# An antibody Fv against acyl carrier protein

The serine of the Asp-Ser-Leu motif is where acyl carrier protein holds its phosphopantetheine arm. The site in this run, on a protein from Bacillota, took in that serine and the helix following it, a hydrophobic strip bordered by carboxylates.

Target: MTFDKLKAIIVEQFDVDEALVTPEADMQEDLGIDSLDVVDLIVIISEEFDIEIPDEAVDNIKTVGDIVAYIDSQQAE

Starting Fv: VH: EVKLEESGGGLVQPGGSMKLSCVASGFTFSVIDMNWVRQSPEKGLEWVAEIFELGSRVVTYYAESVKGRFTISSDKSKRSVYLQMNNLRAEDTGIYFCSLRLLFLFYWGQGTLVTVSS VL: QAVVTQESALTTSPGETVTLTCRSSTGAITNTRYINWVQEKPDHLFTGLIGGRNSRTPGVPARFSGSLIGDKAALTITGAQTDDEAIYFCALWYDGHWVFGGGTKLTVL

Co-folded model of the target and the binder:
Amino acid sequence: MTFDKLKAIIVEQFDVDEALVTPEADMQEDLGIDSLDVVDLIVIISEEFDIEIPDEAVDNIKTVGDIVAYIDSQQAE
Amino acid sequence: EVKLEESGGGLVQPGGSMKLSCVASGFTFSVIDMNWVRQSPEKGLEWVAEIFELGSRVVTYYAESVKGRFTISSDKSKRSVYLQMNNLRAEDTGIYFCSLRLLFLFYWGQGTLVTVSS
Amino acid sequence: QAVVTQESALTTSPGETVTLTCRSSTGAITNTRYINWVQEKPDHLFTGLIGGRNSRTPGVPARFSGSLIGDKAALTITGAQTDDEAIYFCALWYDGHWVFGGGTKLTVL
């Protein structure tokens, strides 16, 4: 599942407590990911899921669930 | 491959202004993390400023020694980052490098010399 | 405010293993995401060697590796070569700014 795969990336790459990673979690406010980490995460996601994340998509991402929804929208089949 | 090219350095008098440019290529991601770092014999390497482009949002950081005098900015359409330097002082003399951070790694330009002297 | 401290100079010989260290004045370094190692060669030629998560920049020889040793970040060169004679800087991220160490001059004799 997209959420489970994304959660594993966030926990592993950014050393975030697994219990904090929920669909409603705000990347910065709840997970403590700063601008340095957000840039890295966007690049990792683009490569891991083989998708492009344009400016408007980046602007609409605030929670983990927002990322999942975007990934799913690009891989719908 | 990532390529960075700085320009705009030269000789300037104390109190003067100068604008540095950096053009970056070899990557296609919508987010950007760019830095200016300077080197002098007296202080070694000194981080100066950083700009993050997060979609349409821009986040900037400055070293305390340059806050209020320097402004980092970008033009995403030109893949360019700028450093506007005002009220320059002798201690601002050095070689200024732009540096791209991508996937945890720093990529460096060749540098441009700024000399602040009467 | 934060100070990043490195050995000012180290000497090694070809084929030897040498470790350079990087210490933060704010406490133990525990997160490799926020450590970068940079090599300077004449004249002011800077190359990123090791980045966050101890990742090696493409084209950097495998003899260069990053790690944590005790409270410090470390750069290890396994089987040093004469071409490794250079100045090595570490940089640490402090939630909004980078701080560079003073650099270690490595001599290979």
């Amino acid at each position: 599942m997209t959420f489970d795969k994304l959660k594993a990336i966030i926990v592993e790459q950014f050393d975030v407590d697994e219990a904090l990673v929920t669909p409603e979690a705000d990347m910065q406010e709840d997970l403590g990911i700063d601008s340095l980490d957000v840039v890295d995460l966007i690049v990792i996601i683009s490569e891991e899921f083989d998708i492009e994340i344009p400016d408007e998509a980046v602007d609409n991402i605030k929670t983990v669930g927002d990322i999942v929804a975007y990934i799913d929208s690009q891989q719908a089949e | 491959e990532v390529k960075l090219e700085e320009s705009g350095g030269g000789l300037v008098q104390p109190g003067g202004s100068m604008k540095l440019s950096c053009v970056a290529s070899g990557f296609t991601f919508s987010v950007i993390d760019m830095n200016w770092v300077r080197q002098s014999p007296e202080k070694g390497l000194e981080w100066v400023a950083e700009i993050f482009e997060l979609g349409s949002r821009v986040v900037t950081y400055y070293a305390e020694s340059v806050k209020g005098r320097f402004t980092i900015s970008s033009d995403k359409s030109k893949r360019s980052v700028y450093l506007q330097m005002n009220n320059l002082r002798a201690e601002d003399t050095g070689i200024y490098f732009c540096s791209l951070r991508l996937l945890f790694l720093f990529y460096w330009g060749q540098g441009t010399l700024v000399t602040v002297s009467s | 405010q934060a100070v990043v401290t490195q050995e000012s100079a180290l000497t090694t010989s070809p084929g030897e293993t040498v470790t350079l260290t990087c210490r933060s004045s704010t406490g133990a370094i525990t997160n490799t995401r926020y450590i970068n190692w940079v090599q300077e060669k004449p004249d002011h030629l800077f190359t990123g060697l090791i980045g966050g998560r101890n990742s090696r920049t493409p084209g950097v020889p495998a003899r260069f590796s990053g790690s944590l040793i005790g409270d410090k970040a470390a750069l290890t060169i396994t089987g040093a070569q004469t071409d490794d004679e250079a100045i090595y800087f570490c940089a640490l991220w402090y939630d909004g700014h980078w701080v560079f160490g003073g650099g270690t001059k490595l001599t290979v004799l």

Every structure and binding effect here was predicted by computation, and none was measured at the bench. Numbering runs sequentially along each chain, not by an antibody scheme.

At the start, heavy-chain loops covered target Leu36, Val39, Val43 and Ile44, while heavy-chain Arg101 and light-chain Arg33 paired with target Asp40 and Asp37, respectively. Each trial mutated the best design so far, the template.

## Trial 1

Heavy-chain V31M, S56Q and V59Q, with light-chain R53M, had a strongly negative predicted effect. Heavy-chain Val31 had nestled against target Val39, Ile42 and Val58, Ser56 had hydrogen-bonded to target Asp59, and light-chain Arg53 to the target's Glu12 backbone. The variant could not be placed reliably, so the cause stayed open.

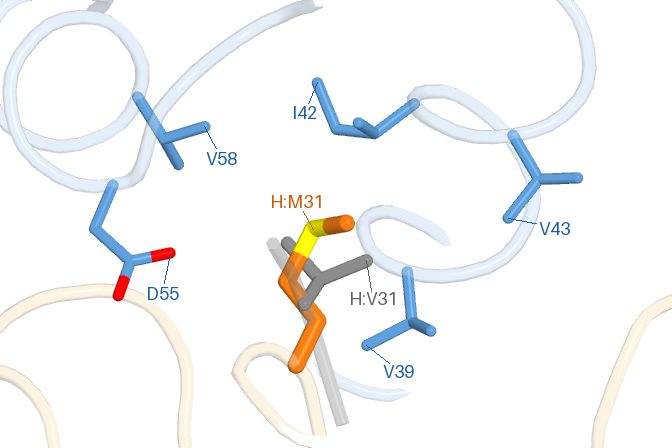
Heavy-chain V31M near target Val39, Ile42 and Val58, with the old side chain gray, the new one orange and target residues blue. In every panel, a dashed line is a polar contact in that particular model; the discussion ignores those that don't recur across predictions.

## Trial 2

Light-chain W93R came out far ahead in the prediction and became the template. This CDR-L3 tryptophan had hydrogen-bonded to target Asp34 and leaned on Leu36. Arginine kept only the Leu36 contact, so direct contacts hardly explained the gain. Its positive charge may have eased repulsion between target Asp34 and nearby light-chain Asp95.

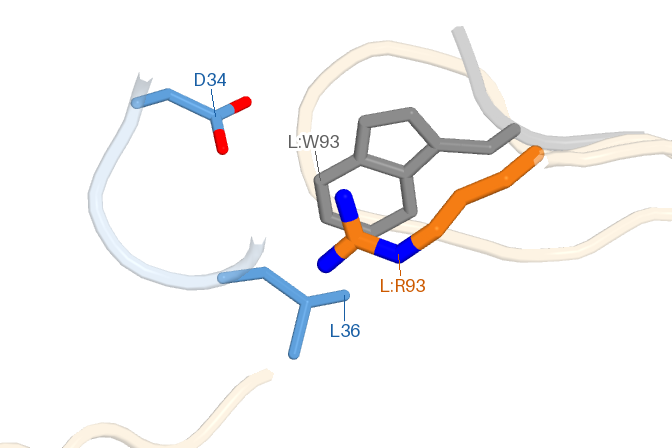
Light-chain W93R beside target Asp34 and Leu36.

## Trial 3

With heavy-chain F52Q and L102R and light-chain Y34H, the Fv was expected to be a weaker binder. Heavy-chain Gln52 hydrogen-bonded to target Ser35 but gave up the phenylalanine's packing on Leu36, and Arg102 reached target Glu47. Light-chain His34 kept the bond to target Asp37 while also leaving Leu36. Uncovering that leucine may have outweighed the polar gains.

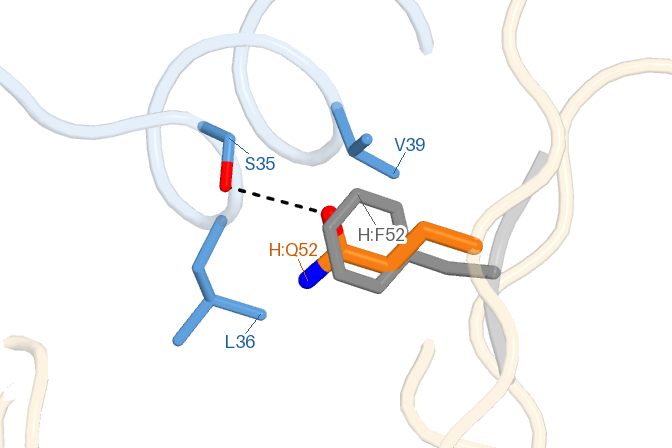
Heavy-chain F52Q with target Ser35, Leu36 and Val39.

## Trial 4

Heavy-chain D33Y, F52Q, L102M and F104D fell far behind in the prediction. Tyr33 and Met102 kept their predecessors' contacts, and Gln52 traded its packing for a hydrogen bond to target Ser35. The likeliest culprit was Asp104, which replaced a CDR-H3 ring lying on target Gln13, Asp40 and Ile44 with a negative charge beside Asp40. Heavy-chain Arg101 also lost its salt bridge there.

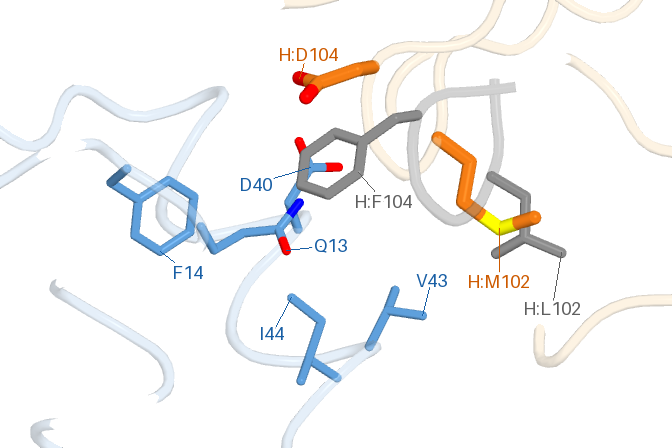
Heavy-chain F104D and L102M near target Asp40, Val43 and Ile44.

## Trial 5

The predicted effect of heavy-chain D33I, F52E and R57Q was positive, and all were carried forward. Ile33 put a hydrophobic side chain where a carboxylate had faced target Leu36, and also reached Val39. Glu52 hydrogen-bonded to target Ser35 and the Leu36 backbone, plausibly because a helix's first turn offers free amides to an anion. Gln57 merely grazed target Asp59. The individual contributions could not be separated.

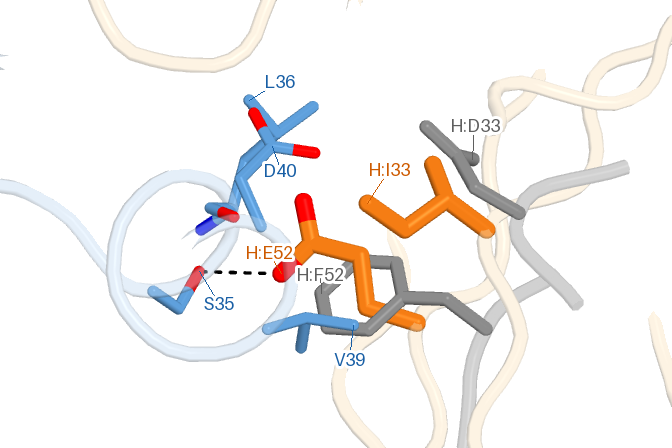
Heavy-chain F52E and D33I around target Ser35, Leu36 and Val39.

## Trial 6

Heavy-chain L103P alone gave a weaker predicted binder. Leucine had spanned target Val43, Ile44 and Glu47; proline kept Val43 and Ile44 but lay against Asp40 instead of Glu47. Neighboring heavy-chain Phe104 came away from target Gln13 and Asp40, suggesting that proline's rigid backbone had distorted CDR-H3.

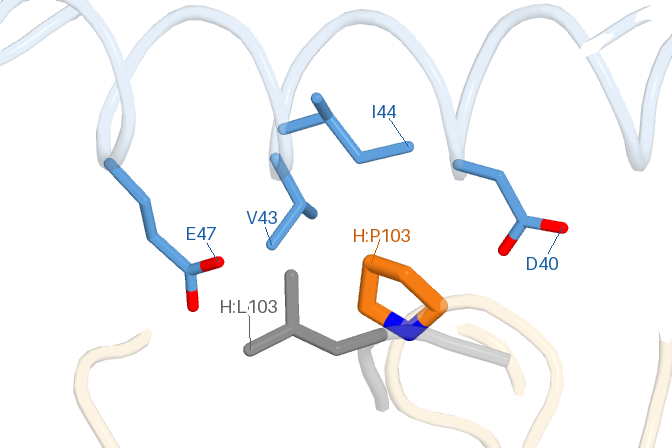
Heavy-chain L103P against target Asp40, Val43, Ile44 and Glu47.

## Trial 7

Heavy-chain L102R left the prediction essentially level, and the template stood. Leucine had only brushed target Val43, whereas arginine lay along it and formed a salt bridge with Glu47. An exposed ion pair often barely repays the cost of shedding water, which may have been the case here.

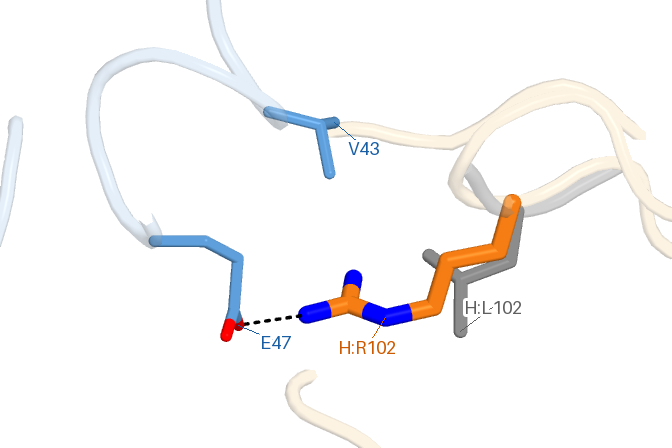
Heavy-chain L102R with target Val43 and Glu47.

## Trial 8

Heavy-chain E53Q, R101H and F106L came out behind in the prediction. Neither Gln53 nor Leu106 held a steady contact with the target. His101 still touched target Leu36, but reduced the salt bridge with Asp40 to a hydrogen bond. Histidine is mostly uncharged at neutral pH, so lost charge pairing was a reasonable suspect.

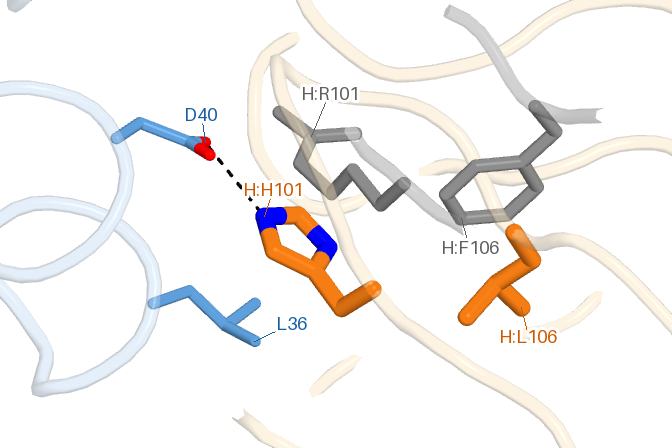
Heavy-chain R101H and F106L, with target Leu36 and Asp40.

## Trial 9

For heavy-chain G55T and V59N with light-chain Y34F and R93T, the predicted effect was severely negative. No trustworthy complex emerged. In the template, light-chain Tyr34 had hydrogen-bonded to target Asp34 and Asp37, and light-chain Arg93 had by then paired with target Asp34. The mutations removed the hydroxyl and charge those bonds needed, though the heavy-chain changes could also have mattered.

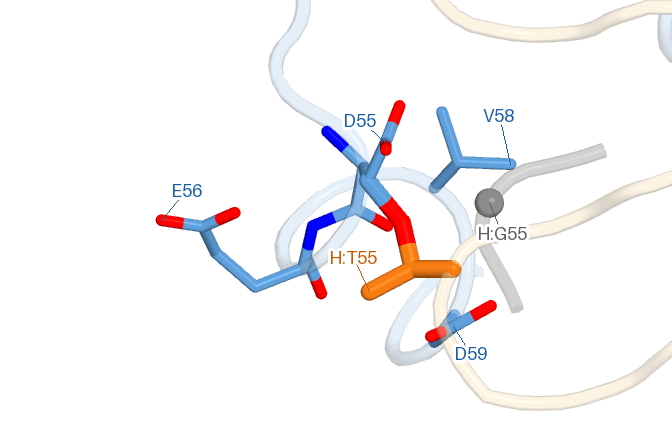
Heavy-chain G55T near target Asp55, Val58 and Asp59.

## Trial 10

Combining heavy-chain S56D and R101W with light-chain N31I and G96M was expected to give a much weaker binder. Heavy-chain Asp56 kept its backbone bond to target Asp59 but set a carboxylate beside both Asp55 and Asp59. Heavy-chain Trp101 could hydrogen-bond to target Asp40 but not balance its charge. The light-chain positions scarcely met the target, so poorer electrostatics seemed the likelier explanation.

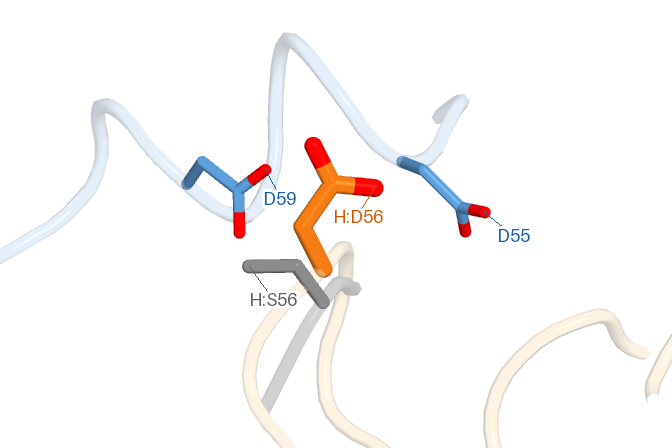
Heavy-chain S56D beside target Asp55 and Asp59.

## Trial 11

Heavy-chain T28N, I32Y, E53Q and L102R moved ahead in the prediction and formed the new template. Asn28 hydrogen-bonded to the target's Ile53 backbone, where threonine had made no lasting contact. Arg102 again bridged to target Glu47, while Tyr32 and Gln53 only skimmed target Val39. Since L102R alone had been neutral, the gain presumably needed the other mutations, perhaps the new hydrogen bond or the removal of a negative charge.

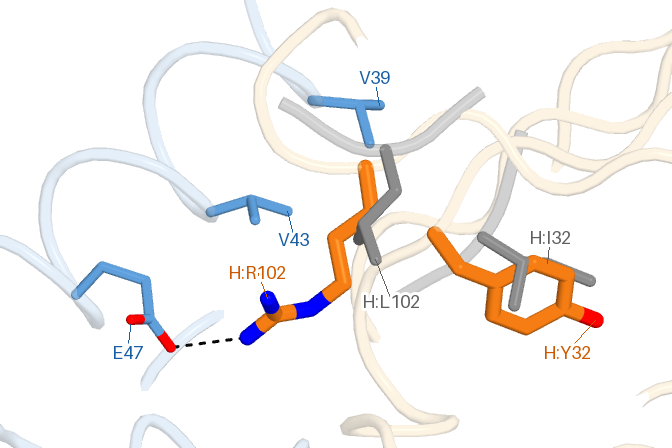
Heavy-chain L102R and I32Y with target Val39, Val43 and Glu47.

## Trial 12

On its own, heavy-chain R102G had a large negative predicted effect. Glycine lost the packing on target Val43 and the salt bridge with Glu47, and the bond from heavy-chain Asn28 vanished too. Leucine had matched arginine earlier, so the damage probably reflected missing bulk or a looser loop more than missing charge.

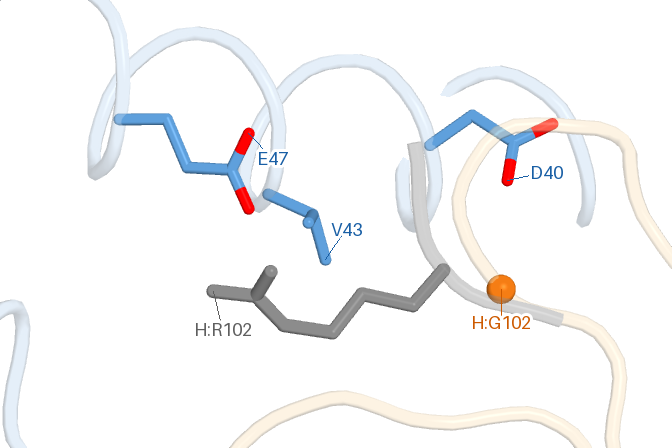
Heavy-chain R102G near target Asp40, Val43 and Glu47.

## Trial 13

Heavy-chain E52F, Q57R, R102L and F104W finished well behind in the prediction. Trp104 touched the same target residues as phenylalanine, and Arg57 stayed peripheral. Phe52 restored packing on target Val39, but both that position and heavy-chain Tyr61 lost their hydrogen bonds to target Ser35. Leu102 gave up target Glu47. These polar losses may have added up, although no mutation was isolated.

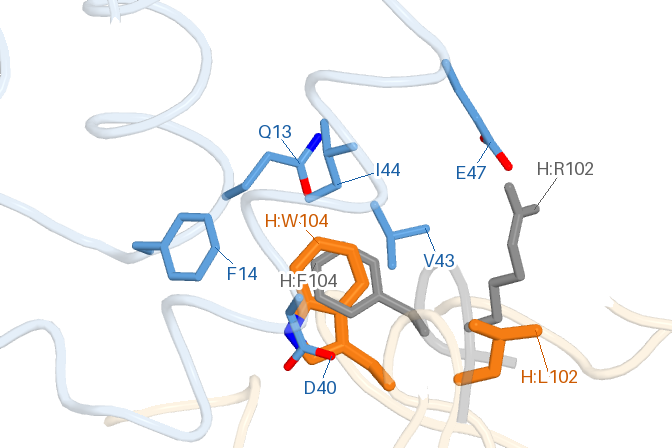
Heavy-chain F104W and R102L against target Phe14, Asp40, Val43, Ile44 and Glu47.

## Trial 14

Heavy-chain I33V made no appreciable predicted difference and was not kept. Valine covered target Leu36 and Val39 just as isoleucine had, so the extra carbon appeared dispensable.

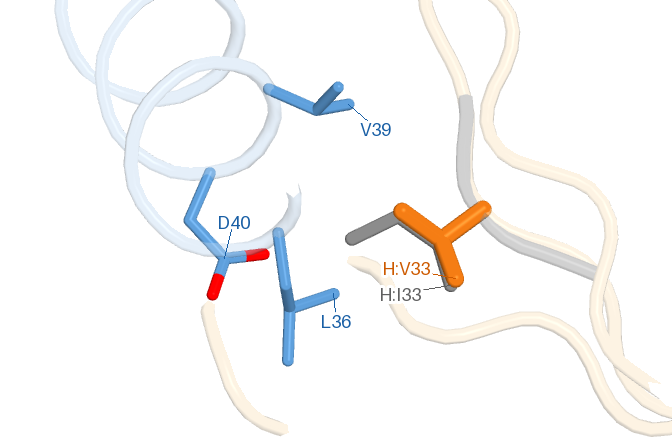
Heavy-chain I33V beside target Leu36 and Val39.

## Trial 15

The variant carrying heavy-chain N28T, I33P, E52Q and R102L was expected to be a far weaker binder. Thr28 lost the bond to the target's Ile53 backbone, and Leu102 lost Glu47 and hardly reached Val43. Pro33 and Gln52 preserved their predecessors' contacts, though proline may have strained CDR-H1: heavy-chain Ser30 and Val31 let go of target Asp55 and Ile42, respectively.

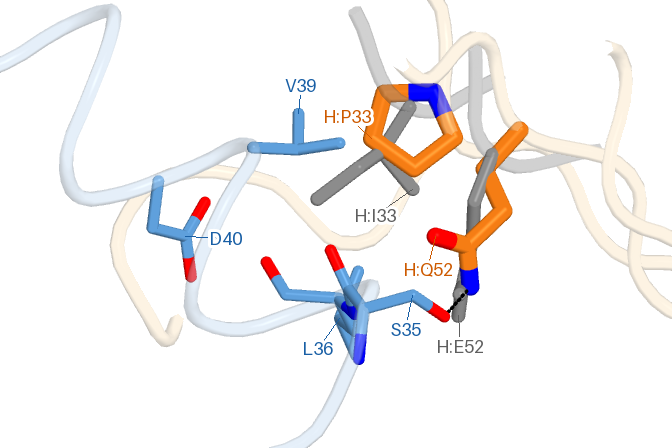
Heavy-chain E52Q and I33P with target Ser35, Leu36 and Val39.

## Trial 16

The predicted effect of heavy-chain N28S, E52D, L103V and F104I was sharply negative. Each shortened a side chain that had engaged the target, whether at the Ile53 backbone, at Ser35 or around Ile44. They may have fallen short of their partners, but no dependable placement was found to show it.

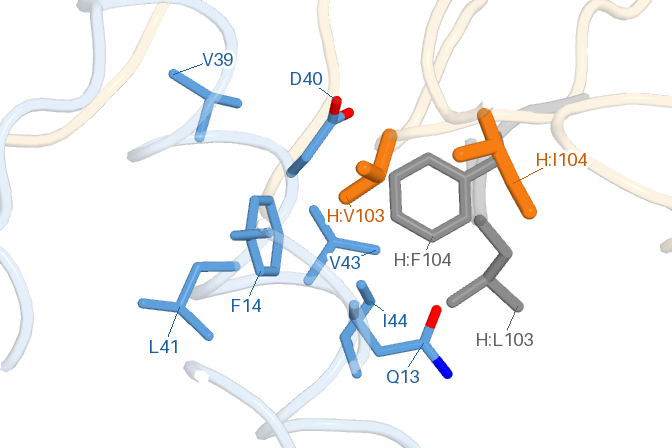
Heavy-chain L103V and F104I, overlaid on the template's pose, near target Phe14, Asp40, Val43 and Ile44.

## The resulting design

The best design came from trial 11 and carried heavy-chain T28N, I32Y, D33I, F52E, E53Q, R57Q and L102R, plus light-chain W93R. It was far ahead of the start in the prediction, with a confidently modelled interface.

Final Fv: VH: EVKLEESGGGLVQPGGSMKLSCVASGFNFSVYIMNWVRQSPEKGLEWVAEIEQLGSQVVTYYAESVKGRFTISSDKSKRSVYLQMNNLRAEDTGIYFCSLRRLFLFYWGQGTLVTVSS VL: QAVVTQESALTTSPGETVTLTCRSSTGAITNTRYINWVQEKPDHLFTGLIGGRNSRTPGVPARFSGSLIGDKAALTITGAQTDDEAIYFCALRYDGHWVFGGGTKLTVL

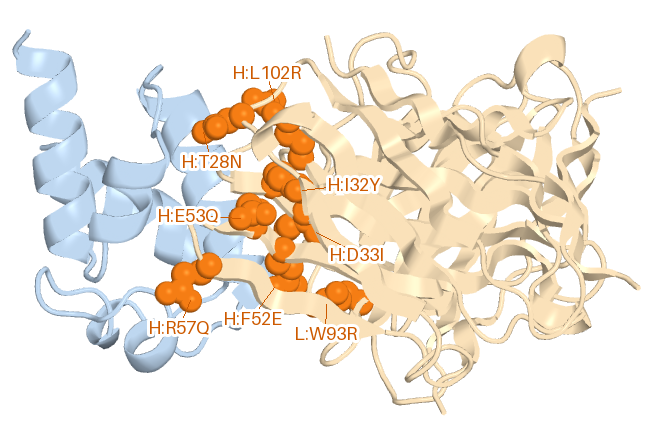
The whole final complex, with the target pale blue, the binder pale orange and side chains that differ from the start as orange spheres.

## What this target wants

The predictions favored hydrophobic cover along the helix: isoleucine or valine at heavy-chain 33 over target Leu36 and Val39, heavy-chain Val31 and Leu54 around target Ile42, and heavy-chain Leu103 and Phe104 over target Ile44. Heavy-chain 102 needed a substantial side chain near target Val43, and the best design had arginine there.

Around that core, they favored positive charges and hydrogen-bond donors. Light-chain Arg93, on target Leu36 and near Asp34, was the only single mutation to give a predicted gain. Heavy-chain Arg101 met target Asp40, light-chain Arg33 and Tyr34 met Asp37, and heavy-chain Ser56 met Asp59. Heavy-chain Asn28, bonded to the target's Ile53 backbone, and Glu52, an acid accommodated at target Ser35, both arrived in favorable combinations, though neither was tested alone.

The clearest things to avoid were glycine at heavy-chain 102 and proline at 103. Evidence from combined mutations also argued against acids at heavy-chain 56 or 104, which faced the target's own carboxylates, and against removing the charge at heavy-chain 101.